Target, an HNH domain-containing protein from an archaeon: MTLKQSTTQIVNSMIDEYGFLFCQYCNRSDGPLSPPHHIIFKSERPGHPELHNVRNLILLCFECHDKFHGKIKGFTKHGMRKELIVERNLNKLFGD

Starting binder, a nanobody numbered sequentially along its chain: EVQLVESGGGLVQAGGSLRLSCVASGIDIGLSNMAWYRQPPGNERDWVATIISSFEVEADSVKGRFTVSRDNAKNTLYLQMNSLEPEDTATYYCWDFNRKIWGQGTLVTVSS

The predicted pose of the binder on its target:
């Protein structure tokens, strides 16, 4: 699947289930969302067939996007990313 | 007060093109998650396309034919519709996901 196809599935699922869009980390629905973000990076698994799997993509508000990248004081990207990898069972998805 | 006003609908032959506009007031559409929906005669409203920041997605039924975009300086959302088919006949609505507000709609009729 392409990034756009997987993002379309994420958006369609939110609309079908909830009727609105929201940050998939903090659940806010009152602010803009950033483009979809890879949890396991392209650089870590170049060309991997699961790279664009919906489980490896997350829609974040800009605040959570900054947290993911370690741009928020007292919060590191390793903590948030490690949490998401475990929560979404991404090591199994990638065959690690 | 927030308002979304659609325009650009009309009668068009199959295979033709139209561009719909949605002019917003009371909000900055560049800071909103925006969408187009459509309601075919006698049917429910269906999702057509969404723009999130600079990322656009379209429903499978219109993929490759319709493109959503926006011009933040004009506070306007667009839907470019190409290769129109009679099943595209519907009232098209602009939607703001953040404020949960609909526009009034603009009718598109595609004749065979």
């Amino acid at each position: 699947m392409t990034l756009k196809q997987s993002t379309t599935q994420i958006v369609n699922s939110m609309i079908d289930e909830y009727g609105f869009l929201f940050c998939q980390y903090c659940n806010r629905s009152d602010g803009p969302l950033s483009p979809p973000h890879h949890i396991i990076f392209k650089s870590e698994r170049p060309g991997h067939p699961e790279l664009h799997n919906v489980r490896n993509l997350i829609l974040l508000c800009f605040e959570c996007h900054d947290k993911f990248h370690g741009k928020i004081k007292g919060f590191t990207k390793h903590g948030m990313r490690k949490e998401l990898i475990v929560e979404r069972n991404l090591n199994k998805l990638f065959g690690d | 007060e927030v308002q979304l006003v659609e325009s650009g609908g009309g009668l068009v032959q199959a295979g033709g093109s139209l561009r719909l506009s949605c002019v917003a007031s009371g909000i900055d559409i560049g800071l909103s998650n925006m969408a187009w929906y459509r309601q075919p005669p006698g049917n429910e409203r269906d999702w057509v396309a969404t723009i999130i920041s600079s990322f656009e997605v379209e429903a499978d039924s219109v993929k490759g034919r319709f493109t959503v975009s926006r011009d933040n300086a004009k506070n306007t959302l667009y839907l470019q519709m190409n290769s129109l088919e009679p099943e595209d006949t519907a009232t098209y609505y602009c939607w703001d996901f953040n404020r949960k507000i609909w526009g009034q709609g603009t009718l598109v009729t595609v004749s065979s």

All structures and binding effects described here were inferred by computation, not observed in experiments.

## Trial 1

The substitutions were L to V at position 31 (CDR1), V to S at 57 (CDR2) and K to S at 100 (CDR3). V57 had packed against the target's helical T7, T8 and V11, while L31 grazed target P32 and K100 brushed target F20 and S29.

Applied to the parent sequence, the set was predicted to strongly disfavor binding and was discarded. No reliable pose emerged. Placing polar serine against nonpolar V11 was a plausible cause, though untested alone.

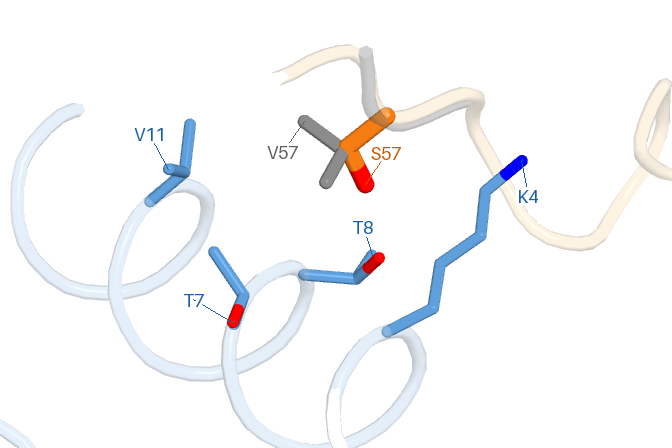
V to S at 57, overlaid on the parent pose near target T7, T8 and V11, with the old side chain gray, the new one orange and target residues blue. These views use one predicted model apiece and draw its polar contacts as dashes; some don't hold up in repeat predictions, and the text doesn't count them.

## Trial 2

I became Y at position 52 in CDR2, where isoleucine had rested on the target's loop residues L21 and L33.

With this substitution, engagement with the target was expected to be severely impaired, so I52 stayed. The variant could not be placed with confidence. Tyrosine's long ring and hydroxyl probably did not fit against these leucines.

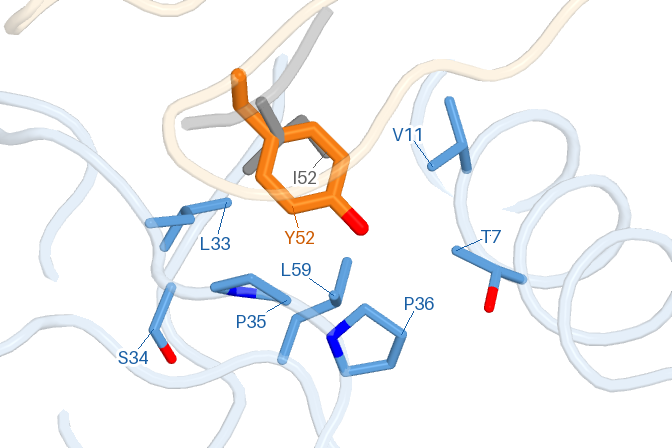
I to Y at 52, overlaid on the parent pose near target L33, P35 and L59.

## Trial 3

This trial combined L to I at position 31, I to L at 52 and F to R at 55. L31 had skimmed target P32, I52 had contacted L21 and L33, and F55 in CDR2 had lain against K4, T7 and P36.

Taken together, these appeared in the model to disfavor binding heavily, and none was kept. The pose was unresolved. Arginine may have been costly, removing an aromatic ring and bringing positive charge near target K4, but the leucine and isoleucine swaps could also have mattered.

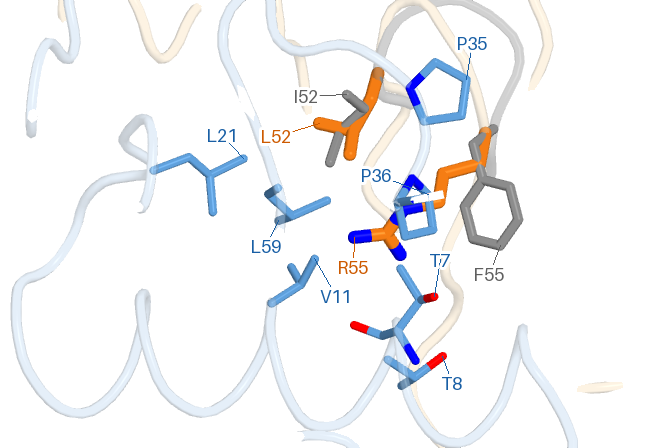
F to R at 55 and I to L at 52, overlaid on the parent pose near target T7, L21 and P36.

## Trial 4

CDR2 received I to R at position 52, S to Y at 53 and V to A at 57. The old residues had packed, respectively, on target L21 and L33, on P35, and on T7, T8 and V11.

Relative to the parent sequence, the combination was computed to be far less favorable and was dropped. No dependable complex formed. A charge among leucines and a shortened side chain against the helix were both likely liabilities.

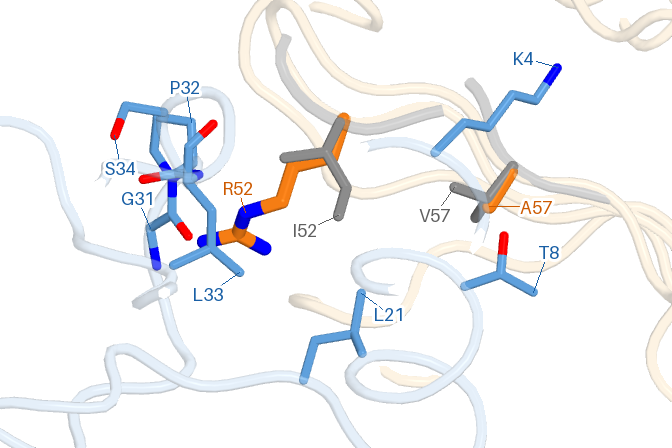
I to R at 52 and V to A at 57, overlaid on the parent pose near target T8, L21 and L33.

## Trial 5

E became D at position 58 in CDR2. The glutamate had formed a salt bridge with target K4.

Once the binder took on this substitution, its predicted engagement was enhanced, and the variant became the parent sequence. D58 kept the bridge and binder E56 also paired with K4, although binder N98 lost its hydrogen bond to the target's S29 backbone. The shorter acid may have let both carboxylates gather around the lysine.

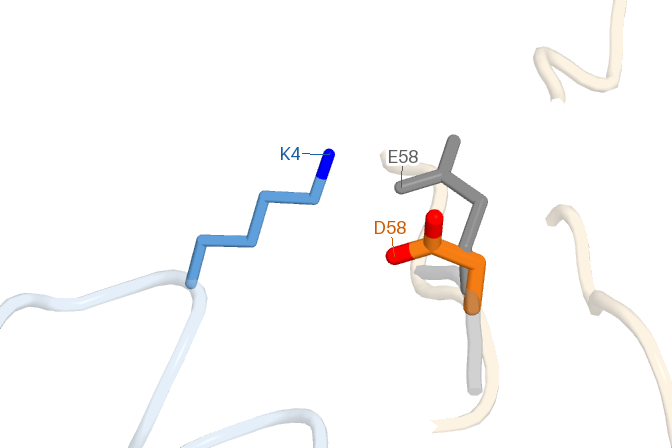
E to D at 58, beside target K4.

## Trial 6

The substitutions were S to Y at position 53, V to E at 57 and F to L at 97. S53 had touched target P35, V57 had met T7, T8 and V11, and F97 in CDR3 had covered I15, F20 and L21.

As a group, they appeared to greatly weaken predicted binding and were set aside. There was no trustworthy pose. Glutamate against V11 and reduced coverage of the hydrophobic patch around F20 could each have contributed.

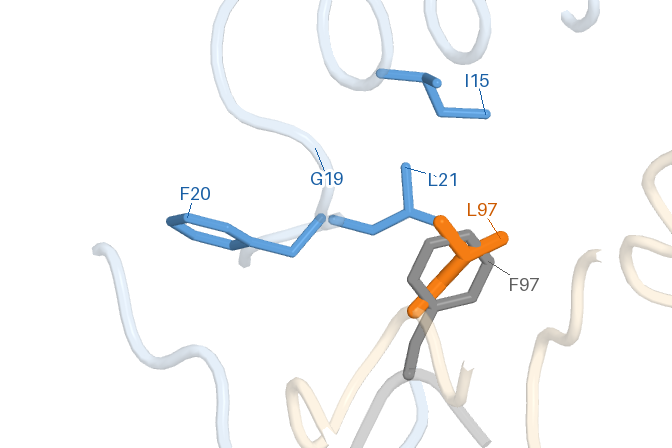
F to L at 97, near target I15, F20 and L21.

## Trial 7

N became D at position 98 in CDR3, where asparagine had hydrogen-bonded to the backbone of target G31.

Applied to the parent sequence, this was predicted to sharply disfavor binding, so N98 remained. The binder had no convincing placement. Aspartate lacks the amide's hydrogen-bond donor, and its charge was probably repelled by nearby target D30.

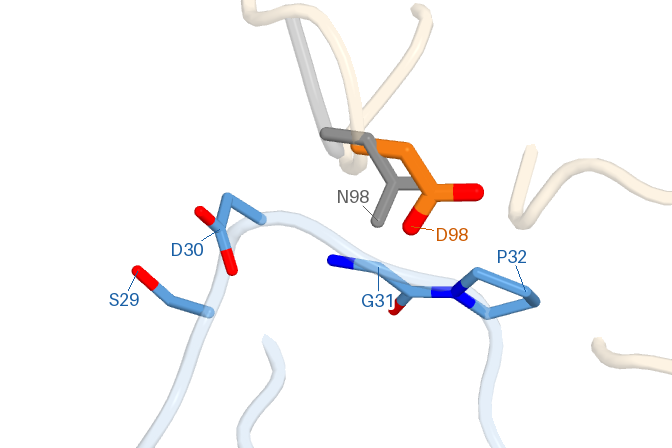
N to D at 98, near target S29, D30 and G31.

## Trial 8

This trial made D to I at position 28 and N to D at 33, both in CDR1, and R to N at 99 in CDR3. N33 had packed on target L33 and hydrogen-bonded to the G31 and L33 backbone. D28 and R99 had made no persistent target contact.

With these substitutions, engagement was expected to improve, and all were carried forward. D33 retained the L33 hydrogen bond, lost the one to G31, and packed against L21 and P32. I28 and N99 still lacked stable contacts. Aspartate may have seated better on this loop, but indirect effects of the other substitutions could not be excluded.

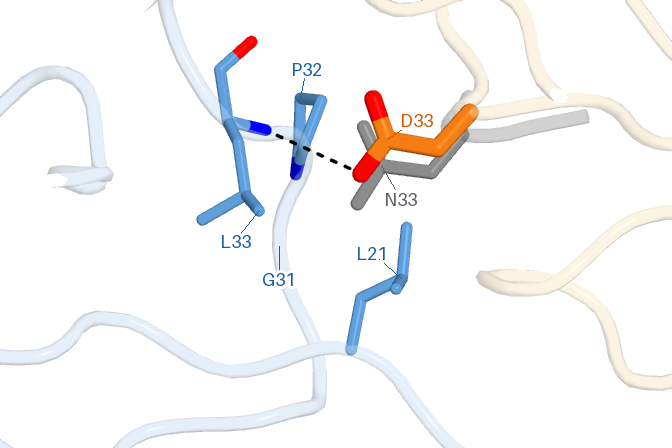
N to D at 33, near target L21, G31, P32 and L33.

## Trial 9

L became N at position 31, D became G at 58 and F became G at 97. L31 had grazed target P32, D58 had paired with K4, and F97 had packed on I15, F20 and L21.

Together, these appeared far less favorable for modelled binding and were not retained. No credible pose was found. The glycines removed both a salt bridge and a large hydrophobic contact, which probably explained the loss.

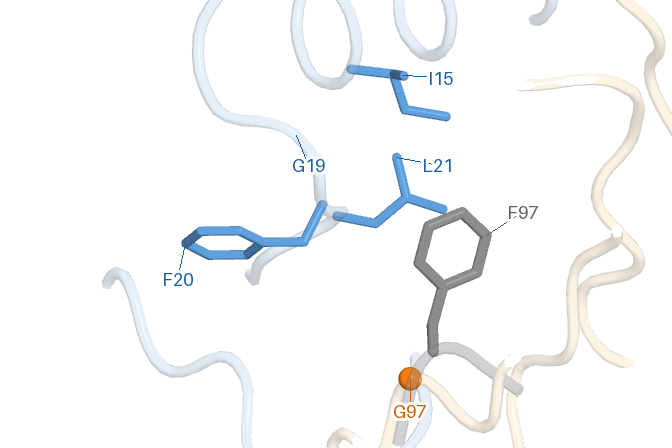
F to G at 97, near target I15, F20 and L21.

## Trial 10

The substitutions were L to D at position 31, D to N at 33 and F to R at 97. L31 had lightly touched target P32, D33 had engaged L21, P32 and the L33 backbone, and F97 had covered I15, F20 and L21.

Applied to the parent sequence, the set markedly disfavored predicted binding and was rejected. The binder adopted a different pose. R97 formed salt bridges with target E83 and E87, packed on Y25 and E83, and hydrogen-bonded to the Y25 backbone. N33 only brushed target N27, and D31 had no lasting contact. These new interactions apparently did not make up for leaving the hydrophobic patch.

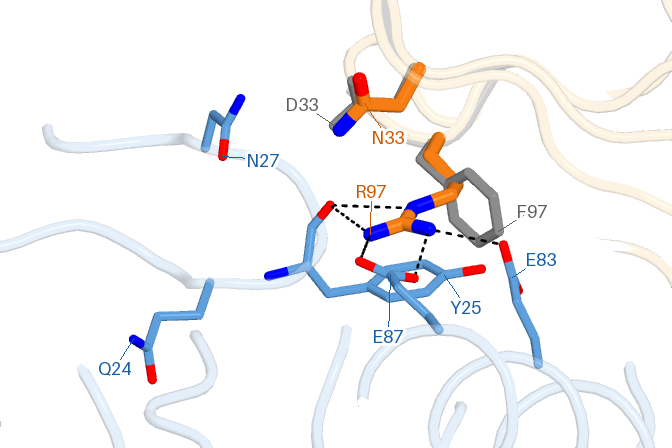
F to R at 97 and D to N at 33, with the parent overlaid on the variant's pose near target Y25, N27, E83 and E87.

## Trial 11

This trial combined F to V at position 55, V to F at 57 and F to T at 97. F55 had contacted target L3, K4, T7 and P36, V57 had met T7, T8 and V11, and F97 had lain on I15, F20 and L21.

With these substitutions, computed engagement was badly impaired, and the parent sequence stood. The pose was uncertain. Smaller residues at 55 and 97 likely left gaps, while the ring at 57 may have crowded the helix.

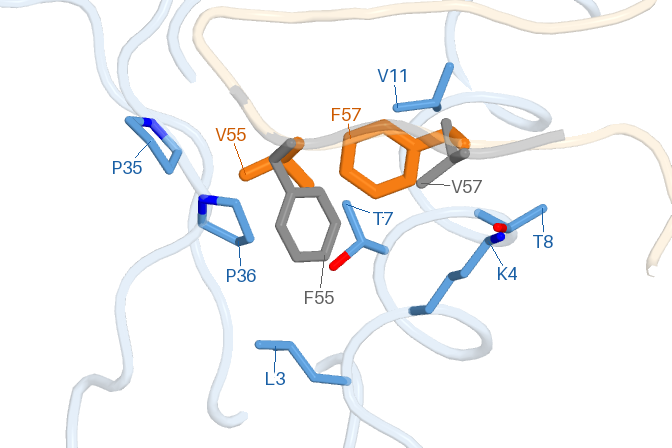
V to F at 57 and F to V at 55, overlaid on the parent pose near target L3, T7, V11 and P36.

## Trial 12

S became N at position 32 in CDR1, S became F at 53 and N became I at 98. S32 had lacked a stable contact, S53 had touched target P35, and N98 had hydrogen-bonded to the G31 backbone.

Taken together, these appeared to favor binding in the prediction, and the variant became the parent sequence. F53 reached target F62 as well as P35, I98 packed on D30 and G31, and N32 grazed P32. Binder T50 also gained contact with V11. Broader nonpolar packing may have outweighed the lost hydrogen bond, although no substitution was isolated.

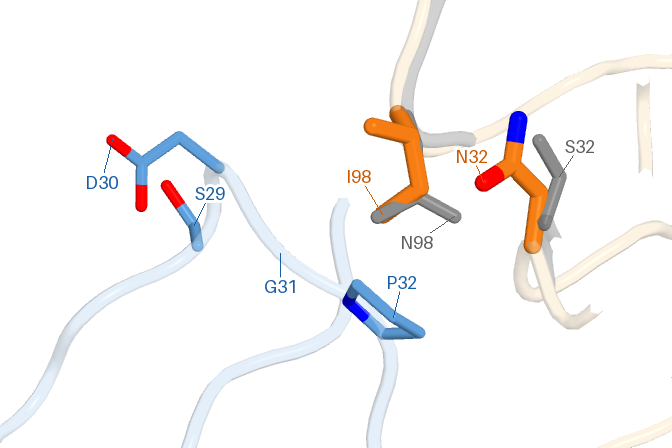
N to I at 98 and S to N at 32, near target D30, G31 and P32.

## Trial 13

D became F at position 33. The aspartate had packed on target L21 and L33 and hydrogen-bonded to the L33 backbone.

Introduced into the parent sequence, this was predicted to strongly disfavor binding, so D33 stayed. No reliable pose remained. Phenylalanine could not supply the side-chain hydrogen bond and was probably too bulky.

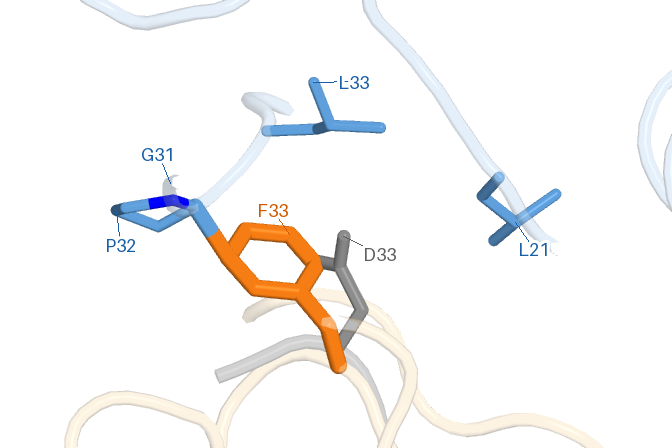
D to F at 33, near target L21, P32 and L33.

## Trial 14

The substitutions were N to L at position 32, E to Q at 56 and I to V at 98. N32 had skimmed target P32, E56 had formed a salt bridge with K4, and I98 had rested on D30 and G31.

With this set, engagement was expected to fall steeply, and it was discarded. Q56 only grazed K4, L32 had no consistent contact, and V98 shifted to G31 and P32. Binder K100 gained a hydrogen bond to the target's S29 backbone, but T50 lost V11 and F53 lost F62. The missing salt bridge and looser packing likely both counted.

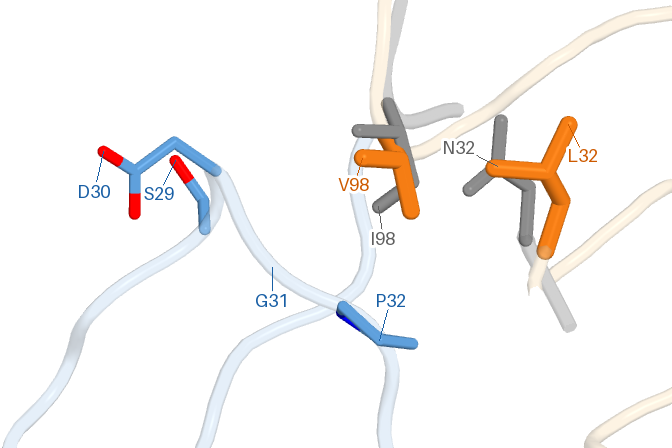
I to V at 98 and N to L at 32, near target D30, G31 and P32.

## Trial 15

This trial made D to Y at position 33, D to L at 58 and F to Y at 97. D33 had engaged target L21 and L33, D58 had paired with K4, and F97 had covered I15, F20 and L21.

Jointly, these appeared highly unfavorable for predicted binding and were dropped. The model gave no firm placement. An aromatic ring at 33 echoed trial 13, and the lost charge at 58 and added hydroxyl at 97 may have compounded it.

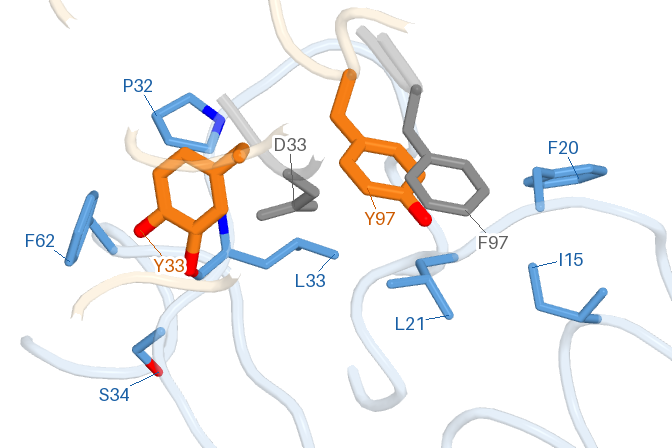
D to Y at 33 and F to Y at 97, near target I15, F20, L21 and L33.

## Trial 16

L became E at position 31, F became S at 55 and D became Q at 58. L31 had brushed target P32 and F62, F55 had packed on L3, K4, T7 and P36, and D58 had paired with K4.

Applied to the parent sequence, these were computed to disfavor binding severely, and none was kept. The complex was unresolved, plausibly because both aromatic packing and a salt bridge around K4 were removed.

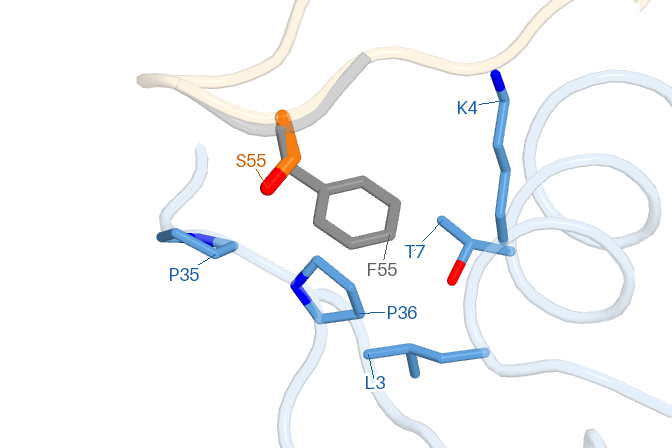
F to S at 55, overlaid on the parent pose near target L3, K4, T7 and P36.

## The resulting design

The best design carried the substitutions from trials 5, 8 and 12. It had a confidently modelled interface and was predicted to bind far better than the starting nanobody.

Final sequence: EVQLVESGGGLVQAGGSLRLSCVASGIIIGLNDMAWYRQPPGNERDWVATIIFSFEVDADSVKGRFTVSRDNAKNTLYLQMNSLEPEDTATYYCWDFINKIWGQGTLVTVSS

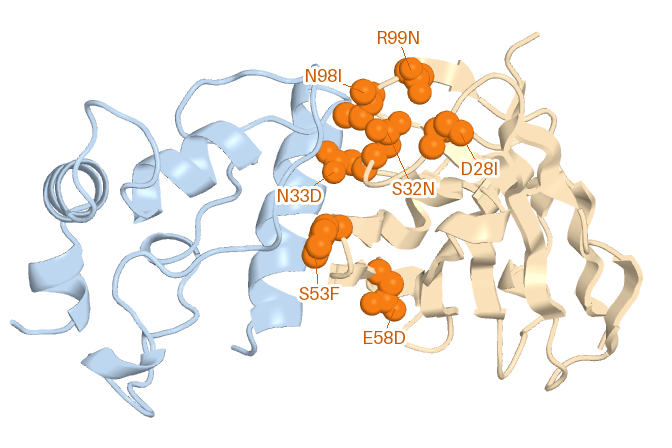
The final complex, with the target pale blue, the binder pale orange and side chains that differ from the start as orange spheres.

## What this target wants

The predictions favored a largely nonpolar interface with acidic residues at binder positions 56 and 58, both paired with target K4. Along the target's helix, framework W47 covered T8, V11, N12 and I15, supported by T50 and a compact V57. Binder I52 fitted against target L21, L33 and L59. Phenylalanines occupied 53 (against P35 and F62), 55 (against L3, K4, T7 and P36) and 97 (against I15, F20 and L21). The target loop from D30 to L33 suited a small hydrogen-bonding residue at 33 and accommodated isoleucine at 98.

Single substitutions argued most clearly against tyrosine at 52, phenylalanine at 33 and aspartate at 98. The predictions also favored keeping F55, V57, F97 and the acids facing K4, though every variant that gave up one of these carried other substitutions too.